Mutating a minibinder against a bacterial thioesterase

The starting design was a 68-residue minibinder that met its target, a bacterial thioesterase, with one strand and one helix.

Target sequence: MDKILKDFNFIIDIKVDWGDMDALQHVNNIEYFKYFQTARIAYFENINSGDLFAESRISTILGSTQCKFIYPLFYPDSISVGVRVESMADQYFTMKYEVKSHNHQRLVAIGDAKVVAFDYVNNVKTSIPDEVRNTIIGFEKTKVQILGKSSS

Starting design: SRRLRYYIAVARFRARRTRDPRVRNFYYGVAALLQSFLDAGNDDDVEVYNSLYDPDGNELASFYIRIR

Predicted structure:
Amino acid sequence: MDKILKDFNFIIDIKVDWGDMDALQHVNNIEYFKYFQTARIAYFENINSGDLFAESRISTILGSTQCKFIYPLFYPDSISVGVRVESMADQYFTMKYEVKSHNHQRLVAIGDAKVVAFDYVNNVKTSIPDEVRNTIIGFEKTKVQILGKSSS
Amino acid sequence: SRRLRYYIAVARFRARRTRDPRVRNFYYGVAALLQSFLDAGNDDDVEVYNSLYDPDGNELASFYIRIR
Repeated sequence: MDKILKDFNFIIDIKVDWGDMDALQHVNNIEYFKYFQTARIAYFENINSGDLFAESRISTILGSTQCKFIYPLFYPDSISVGVRVESMADQYFTMKYEVKSHNHQRLVAIGDAKVVAFDYVNNVKTSIPDEVRNTIIGFEKTKVQILGKSSS
Repeated sequence: SRRLRYYIAVARFRARRTRDPRVRNFYYGVAALLQSFLDAGNDDDVEVYNSLYDPDGNELASFYIRIR
């Protein structure tokens, strides 16, 4: 309980909307993935205020994901979503998420994702730009595990 | 793409068959997540592992796929 969000340097608050709930009075599980997306966007805005991805004509796509749904969310509530980069390879990085309910003071969900750097001009996976890589590593203060060393 | 559409159908089928609203919500969430992969055109090296627990830590449902 007291360890929720402790490993996260970047945390945002999101208000649960009444429209996020399904007919069964729970927040629909699809909304959790939208919360993750919101947190991921905010993370990169926070560390990369100059639109470094856009300048490189490189964006990101979701390659894989896991989500463990632990406690249901209800309206009204607010949540804190922690997001961090756990590891980096040449063409992708992994992110971790934790979601805490304010009303219940409980861990609601744990997630992770593999995020792939993608060149939308040439429609192909590509290397993470060095400036982006270095910015992430600097923000996470060397807690990021570097993968794929043997090829680069 | 055919594998993703198949698994979307499986998730929706499981959602319709359960009487537990938490499990139904879970499987519809899985279907929507897989749909987002399909919409993005990302149909190789896809891995999804979702699990649902009650407050006591008992697993209520899970869904795992890997597409290579």

The binder's first strand paired, backbone to backbone, with the target strand at Thr65, Cys67 and Phe69. Its second helix lay alongside, covering the target's Leu24, Asn29, Ile30 and Phe33. All structures here were computed, and every effect on binding came from a prediction model's rating of the interface, not from measurement. Each candidate was made by mutating the running best binder and was compared with it.

1. The first candidate had aspartate in place of Asn25 and alanine in place of Gly29, both in the second helix. Asn25 had hydrogen-bonded to the target's Val27 and Asn29, while Gly29 only grazed the target. The pair was about level by the score and was not kept. Ala29 packed against the target's Asn29 and Ile30, but Asp25 lost the hydrogen bonds and sat near the like-charged target Asp22. A gain and a loss may have cancelled.

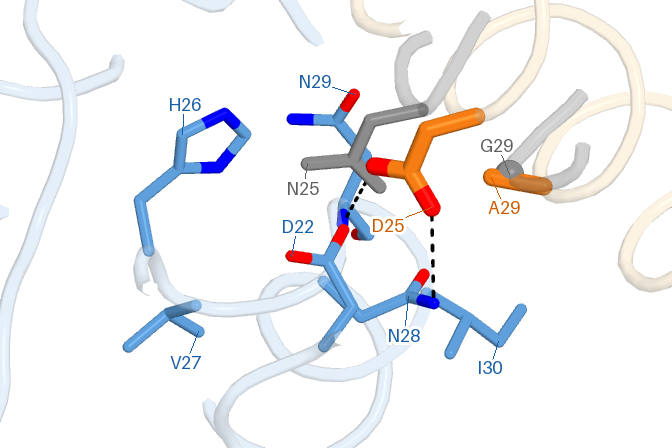
Aspartate in place of Asn25 and alanine in place of Gly29 near the target's Asp22, Asn29 and Ile30, with old side chains gray, new ones orange and target residues blue. Dashes in these pictures mark polar contacts in a single prediction; a bond that most other predictions lack is treated as absent in the text.

2. Next came serine in place of Asn25, aspartate in place of Asn42, glutamate in place of Tyr49 and methionine in place of Pro55. Besides Asn25's hydrogen bonds, these positions had supplied a bond to the target's Leu62 backbone (Asn42) and packing on its Gln66 (Tyr49) and Tyr71 (Pro55). The set was predicted to impair binding and was dropped. The model could not place this binder reliably, leaving the cause open.

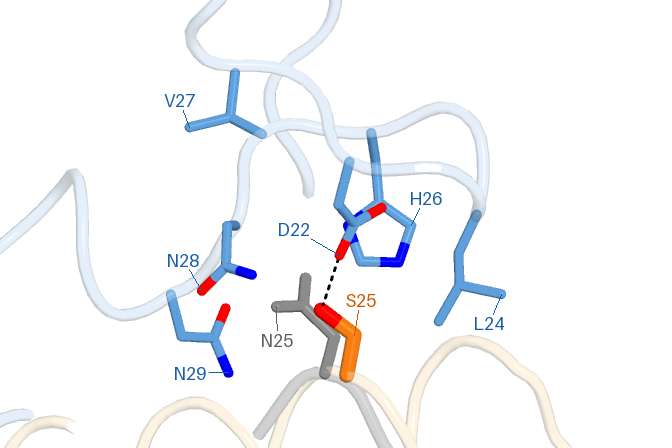
Serine in place of Asn25, beside the target's Val27, Asn28 and Asn29.

3. Aspartate in place of Asn25, the helix's link to the target's Val27 and Asn29, was combined with valine in place of Ser51, whose backbone paired with the target's Cys67 and Phe69. This candidate was superior by the score and became the running best. Asp25, though near the target's Asp22, packed on its Asn28 and Asn29 and bonded to the latter's backbone. Val51 kept the pairing. The binder's Tyr53 gained contact with the target's Ile70, while Asp44 lost a salt bridge to target Lys125. Valine's preference for strands may have helped, but neither mutation was tested alone.

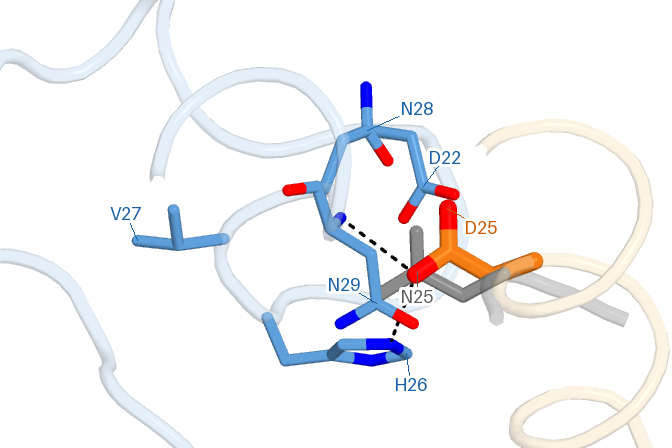
Aspartate in place of Asn25, with the target's Asp22, Asn28 and Asn29.

4. This candidate carried tyrosine in place of Asp45 and methionine in place of Asp54. On the first strand, Asp45 had formed a salt bridge with the target's Lys125; Asp54, in a loop, had just brushed target Ile70. The pair was predicted to impair binding severely and was discarded. No dependable pose emerged. Tyrosine cannot form that salt bridge, although the removal of either acid could have mattered.

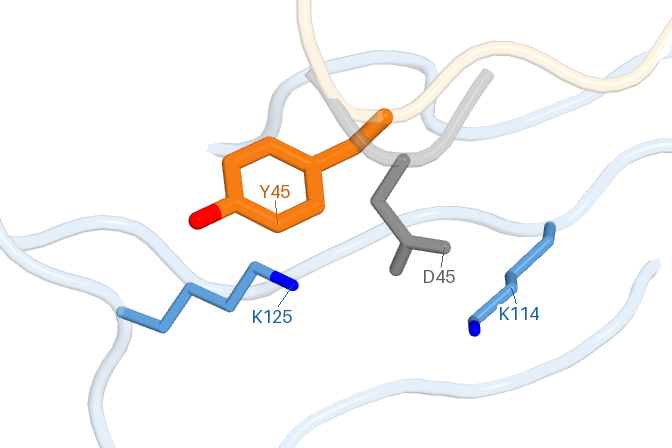
Tyrosine in place of Asp45 near the target's Lys114 and Lys125, with the variant overlaid on the earlier design's pose.

5. Two aromatics were changed, with tyrosine in place of Phe37 and glutamine in place of Tyr53. Helical Phe37 had rested on the target's Leu62 and Thr65, and strand residue Tyr53 on its Lys68 and Ile70. The result was far inferior by the score and was set aside. The binder's position became uncertain. Burying a hydroxyl at 37 or losing the ring at 53 could each have been costly.

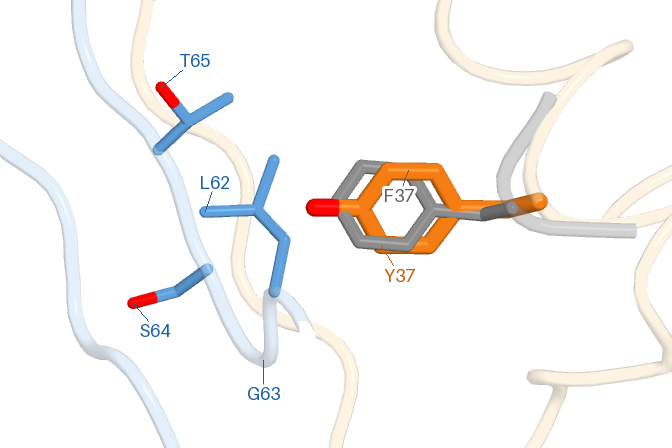
Tyrosine in place of Phe37, by the target strand from Leu62 to Thr65.

6. The mutations here were alanine in place of Asp45, glutamate in place of Tyr49, phenylalanine in place of Tyr53 and glutamine in place of Pro55. In order, the old side chains had touched the target's Lys125, Gln66, Lys68 and Ile70, and Tyr71. Predicted binding was greatly impaired, and the running best stood. With changes all along the strand and adjoining loop, and no trustworthy docking, no single mutation could be blamed.

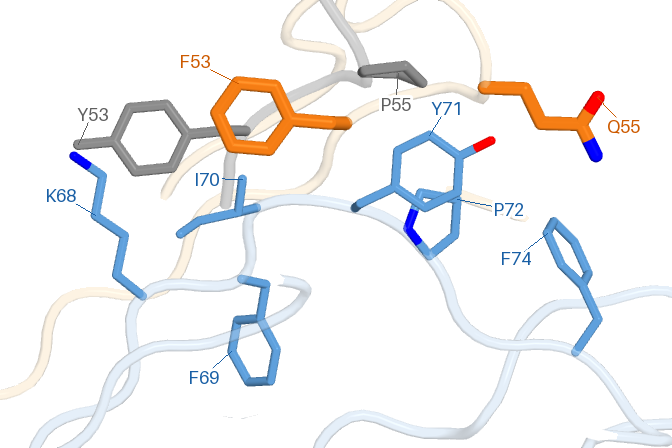
Phenylalanine in place of Tyr53 and glutamine in place of Pro55, alongside the target's Lys68 to Pro72.

7. One candidate had only glutamine in place of Asn42, the loop residue bonded to the target's Leu62 backbone. It proved inferior by the score and was not retained. The model found no convincing arrangement for it. Glutamine offers the same amide one carbon farther out, so this site probably depended on asparagine's reach or its fit in the loop.

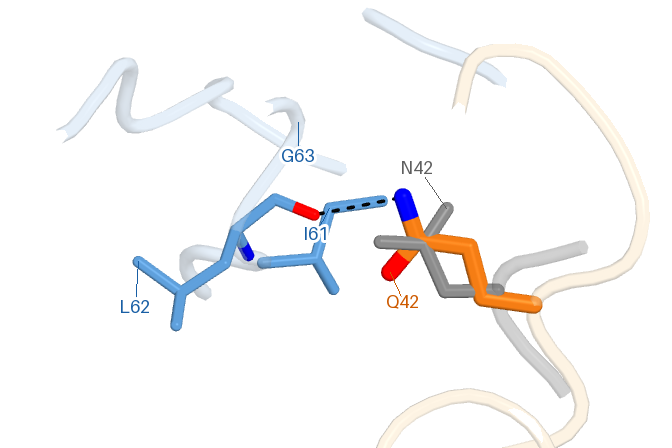
Glutamine in place of Asn42, near the target's Ile61, Leu62 and Gly63.

8. Valine went in place of Leu33, a helix residue that had packed against the target's Phe33 and Thr65. This was predicted to improve binding and was carried forward. Val33 still touched the target's Phe33 but no longer reached Thr65. The smaller hydrophobic side chain may have relieved crowding between the helix and the target.

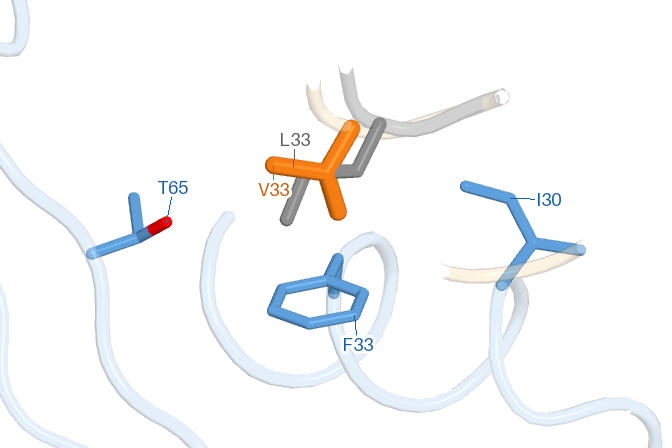
Valine in place of Leu33, facing the target's Ile30, Phe33 and Thr65.

9. Alanine in place of Pro21 was paired with threonine in place of Val48. Pro21, in the second helix, had leaned on the target's Leu24, and strand residue Val48 had scarcely met target Thr65. By the score this candidate was far inferior, and it was abandoned. Both contacts persisted, and the binder's Tyr53 even added packing on target Phe69, so the contacts did not explain the drop. The binder's own fold may have suffered.

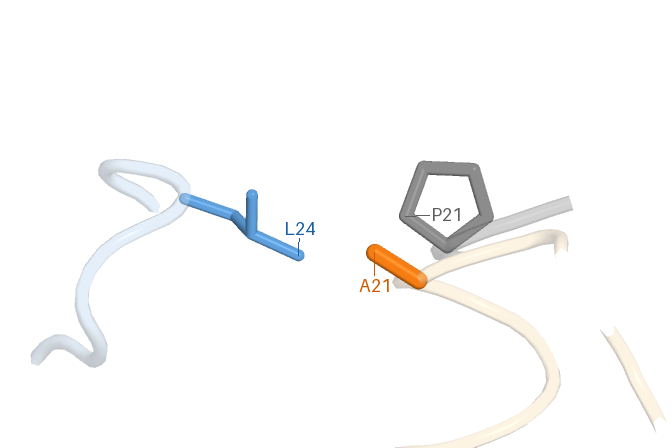
Alanine in place of Pro21, next to the target's Leu24.

10. The next set was glycine in place of Tyr49, leucine in place of Asn50, glutamate in place of Val51 and methionine in place of Ile65. Positions 49 and 51 had paired with the target strand, Tyr49 also packing on its Gln66, while Asn50 bonded to its Cys67 backbone. Ile65, on the binder's second strand, had no lasting target contact. The set was superior by the score and became the running best. The pairing survived, Leu50 packed on the target's Phe33, Gln66 and Cys67, and Glu51 lay against its Lys68. Met65 stayed uninvolved, and the binder's Tyr53 left target Ile70. Hydrophobic packing at 50 and an acid beside a lysine were plausible gains, though neither was isolated.

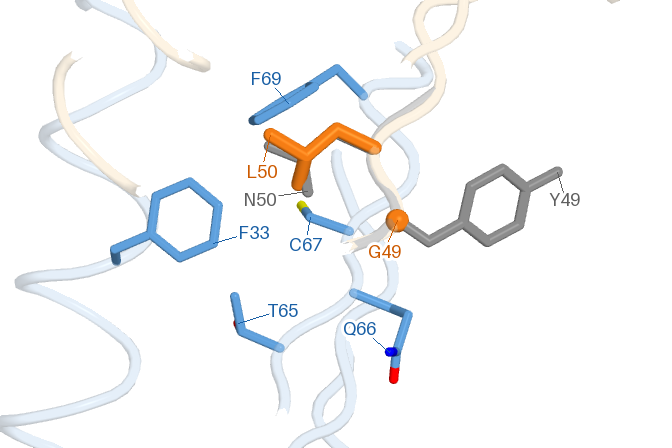
Leucine in place of Asn50 and glycine in place of Tyr49, with the target's Phe33, Gln66 and Cys67.

11. In the helix, alanine in place of Gly29 came with valine in place of Ala32. Gly29 had hardly reached the target's Ile30, on which Ala32 already packed. Together they were predicted to improve binding, and both were kept. Ala29 now contacted the target's Asn29 and Ile30, and Val32 stayed on Ile30. Slightly larger nonpolar groups probably fitted that surface more snugly, and alanine also favors a helix more than glycine does. Their separate shares were unknown.

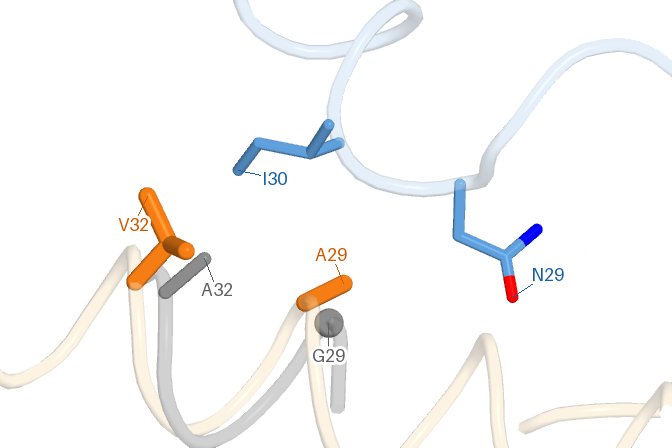
Alanine in place of Gly29 and valine in place of Ala32, against the target's Asn29 and Ile30.

12. Tyrosine was tried in place of Leu50, the strand residue nestled against the target's Phe33, Gln66 and Cys67. The candidate was inferior by the score, so leucine stayed. Tyr50 kept those contacts and added a hydrogen bond to target Thr65, and the binder's Asp45 and Leu52 also gained contacts. In the helix, however, Asp25 lost its hold on the target's Asn28 and Asn29, and Phe37 left target Ser64. The bulkier ring may have nudged the helix away.

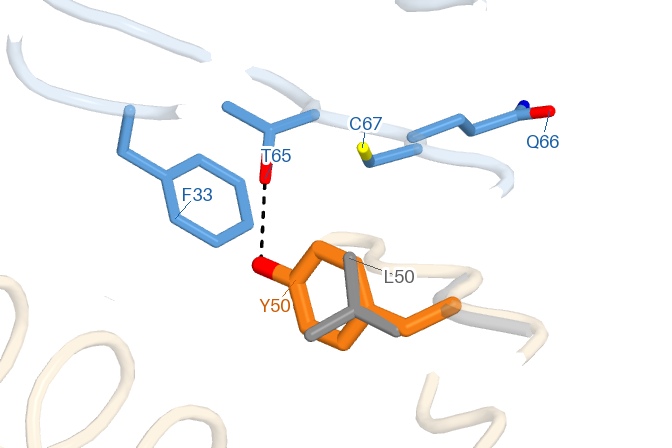
Tyrosine in place of Leu50, among the target's Phe33, Thr65, Gln66 and Cys67.

13. This candidate had methionine in place of Pro21 and threonine in place of Pro55. Pro21 had touched the target's Leu24; Pro55 had packed on its Tyr71 and Pro72, with a backbone hydrogen bond to its Arg106. Predicted binding was essentially unchanged, and the prolines remained. Met21 still met Leu24, while Thr55 retained only Tyr71. Neither proline appeared indispensable.

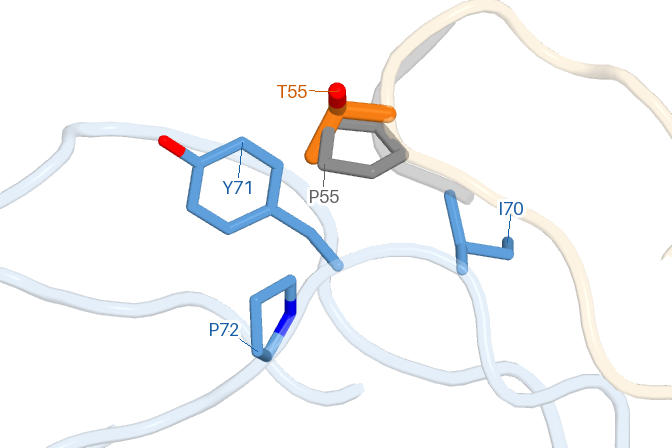
Threonine in place of Pro55, by the target's Ile70, Tyr71 and Pro72.

14. A hydroxyl was added by putting tyrosine in place of Phe26, which packed from the helix onto the target's Phe69. The mutation was predicted to impair binding and was not adopted. Tyr26 made the same contact, so no lost interaction accounted for the result. Its hydroxyl may have been partly buried without a partner.

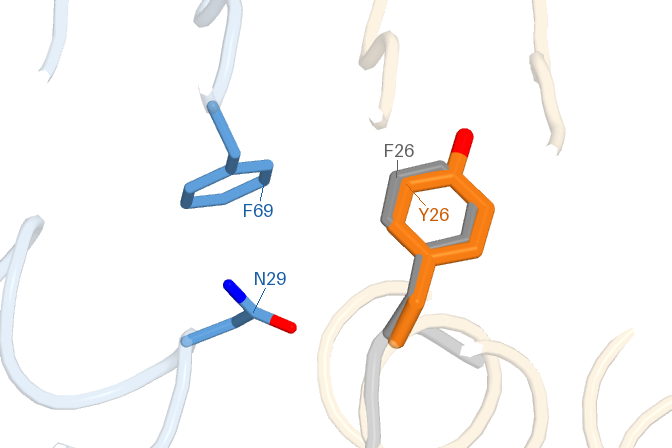
Tyrosine in place of Phe26, near the target's Asn29 and Phe69.

15. Aspartate in place of Glu51 accompanied phenylalanine in place of Pro55. Glu51 had paired with the target strand and lain on its Lys68, and Pro55 had engaged its Tyr71, Pro72 and Arg106. The pair came out inferior by the score and was dropped. Asp51 preserved its contacts and the binder's Tyr53 regained target Ile70, but Phe55 touched only Pro72. Losing Tyr71, which threonine had kept, may have mattered, as may aspartate's poor fit to strands.

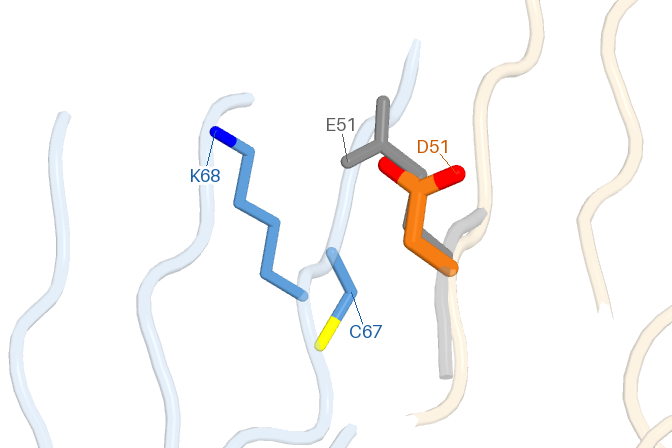
Aspartate in place of Glu51, beside the target's Cys67 and Lys68.

16. Another candidate combined valine in place of Ala40, isoleucine in place of Val46, serine in place of Gly49 and asparagine in place of Leu50. Helical Ala40 and strand residue Val46 had made little or no target contact. Gly49 had paired with the target strand, and Leu50 had packed on its Phe33, Gln66 and Cys67. The combination was predicted to impair binding sharply and was rejected. Val40 and Ile46 remained peripheral, and Ser49 added contact with target Gln66. Asn50 traded the packing for a bond to the target's Cys67 backbone, and the binder's Asp25 lost target Asn28 and its bond to Asn29, despite new contacts from Phe26 and Leu52. Removing leucine was a likely, though unproven, cause.

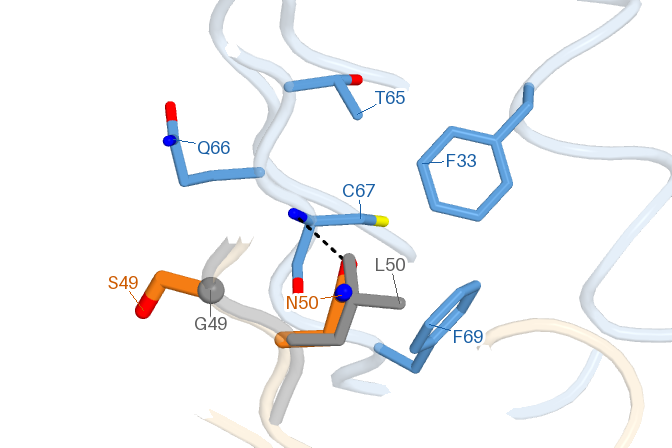
Serine in place of Gly49 and asparagine in place of Leu50, with the target's Phe33, Gln66 and Cys67.

The overall best was candidate 11, far superior to the start by the score and with a confidently predicted interface. It differed from the start in carrying Asp25, Ala29, Val32, Val33, Gly49, Leu50, Glu51 and Met65.

Final design: SRRLRYYIAVARFRARRTRDPRVRDFYYAVAVVLQSFLDAGNDDDVEVGLELYDPDGNELASFYMRIR

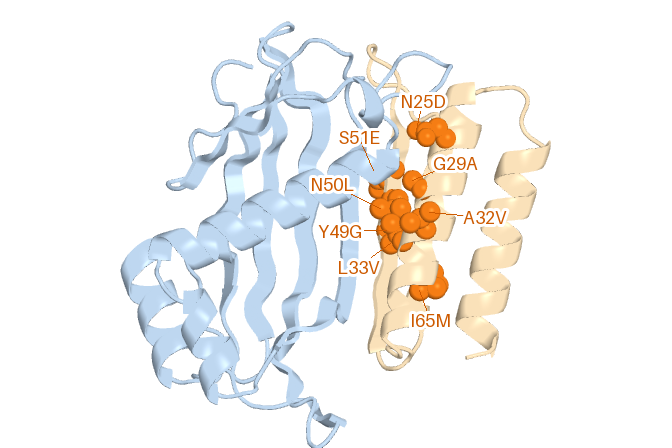
The whole final complex, with the target pale blue, the binder pale orange and side chains that differ from the start as orange spheres.

For this target, the predictions favored a binder strand whose backbone at 47, 49, 51 and 53 paired with the target from Gly63 to Phe69. That pairing tolerated glycine at 49, while glutamate at 51 and tyrosine at 53 covered the target's Lys68. Facing the target's Ile30 and Phe33, compact nonpolar side chains were preferred: alanine at 29, valine at 32 and 33, and leucine at 50. The binder's Phe26 on target Phe69 and Phe37 over target Leu62 to Thr65 extended that packing. Short polar residues held the edges, with Asp25 at the target's Asn29 and Asn42 at its Leu62 backbone.

The clearest things to avoid, by these predictions, were tyrosine at 26 or 50 and a longer amide at 42. Replacing Phe37, Asp45 or Tyr53, or returning 50 to asparagine, also looked risky, but those changes were only seen alongside others.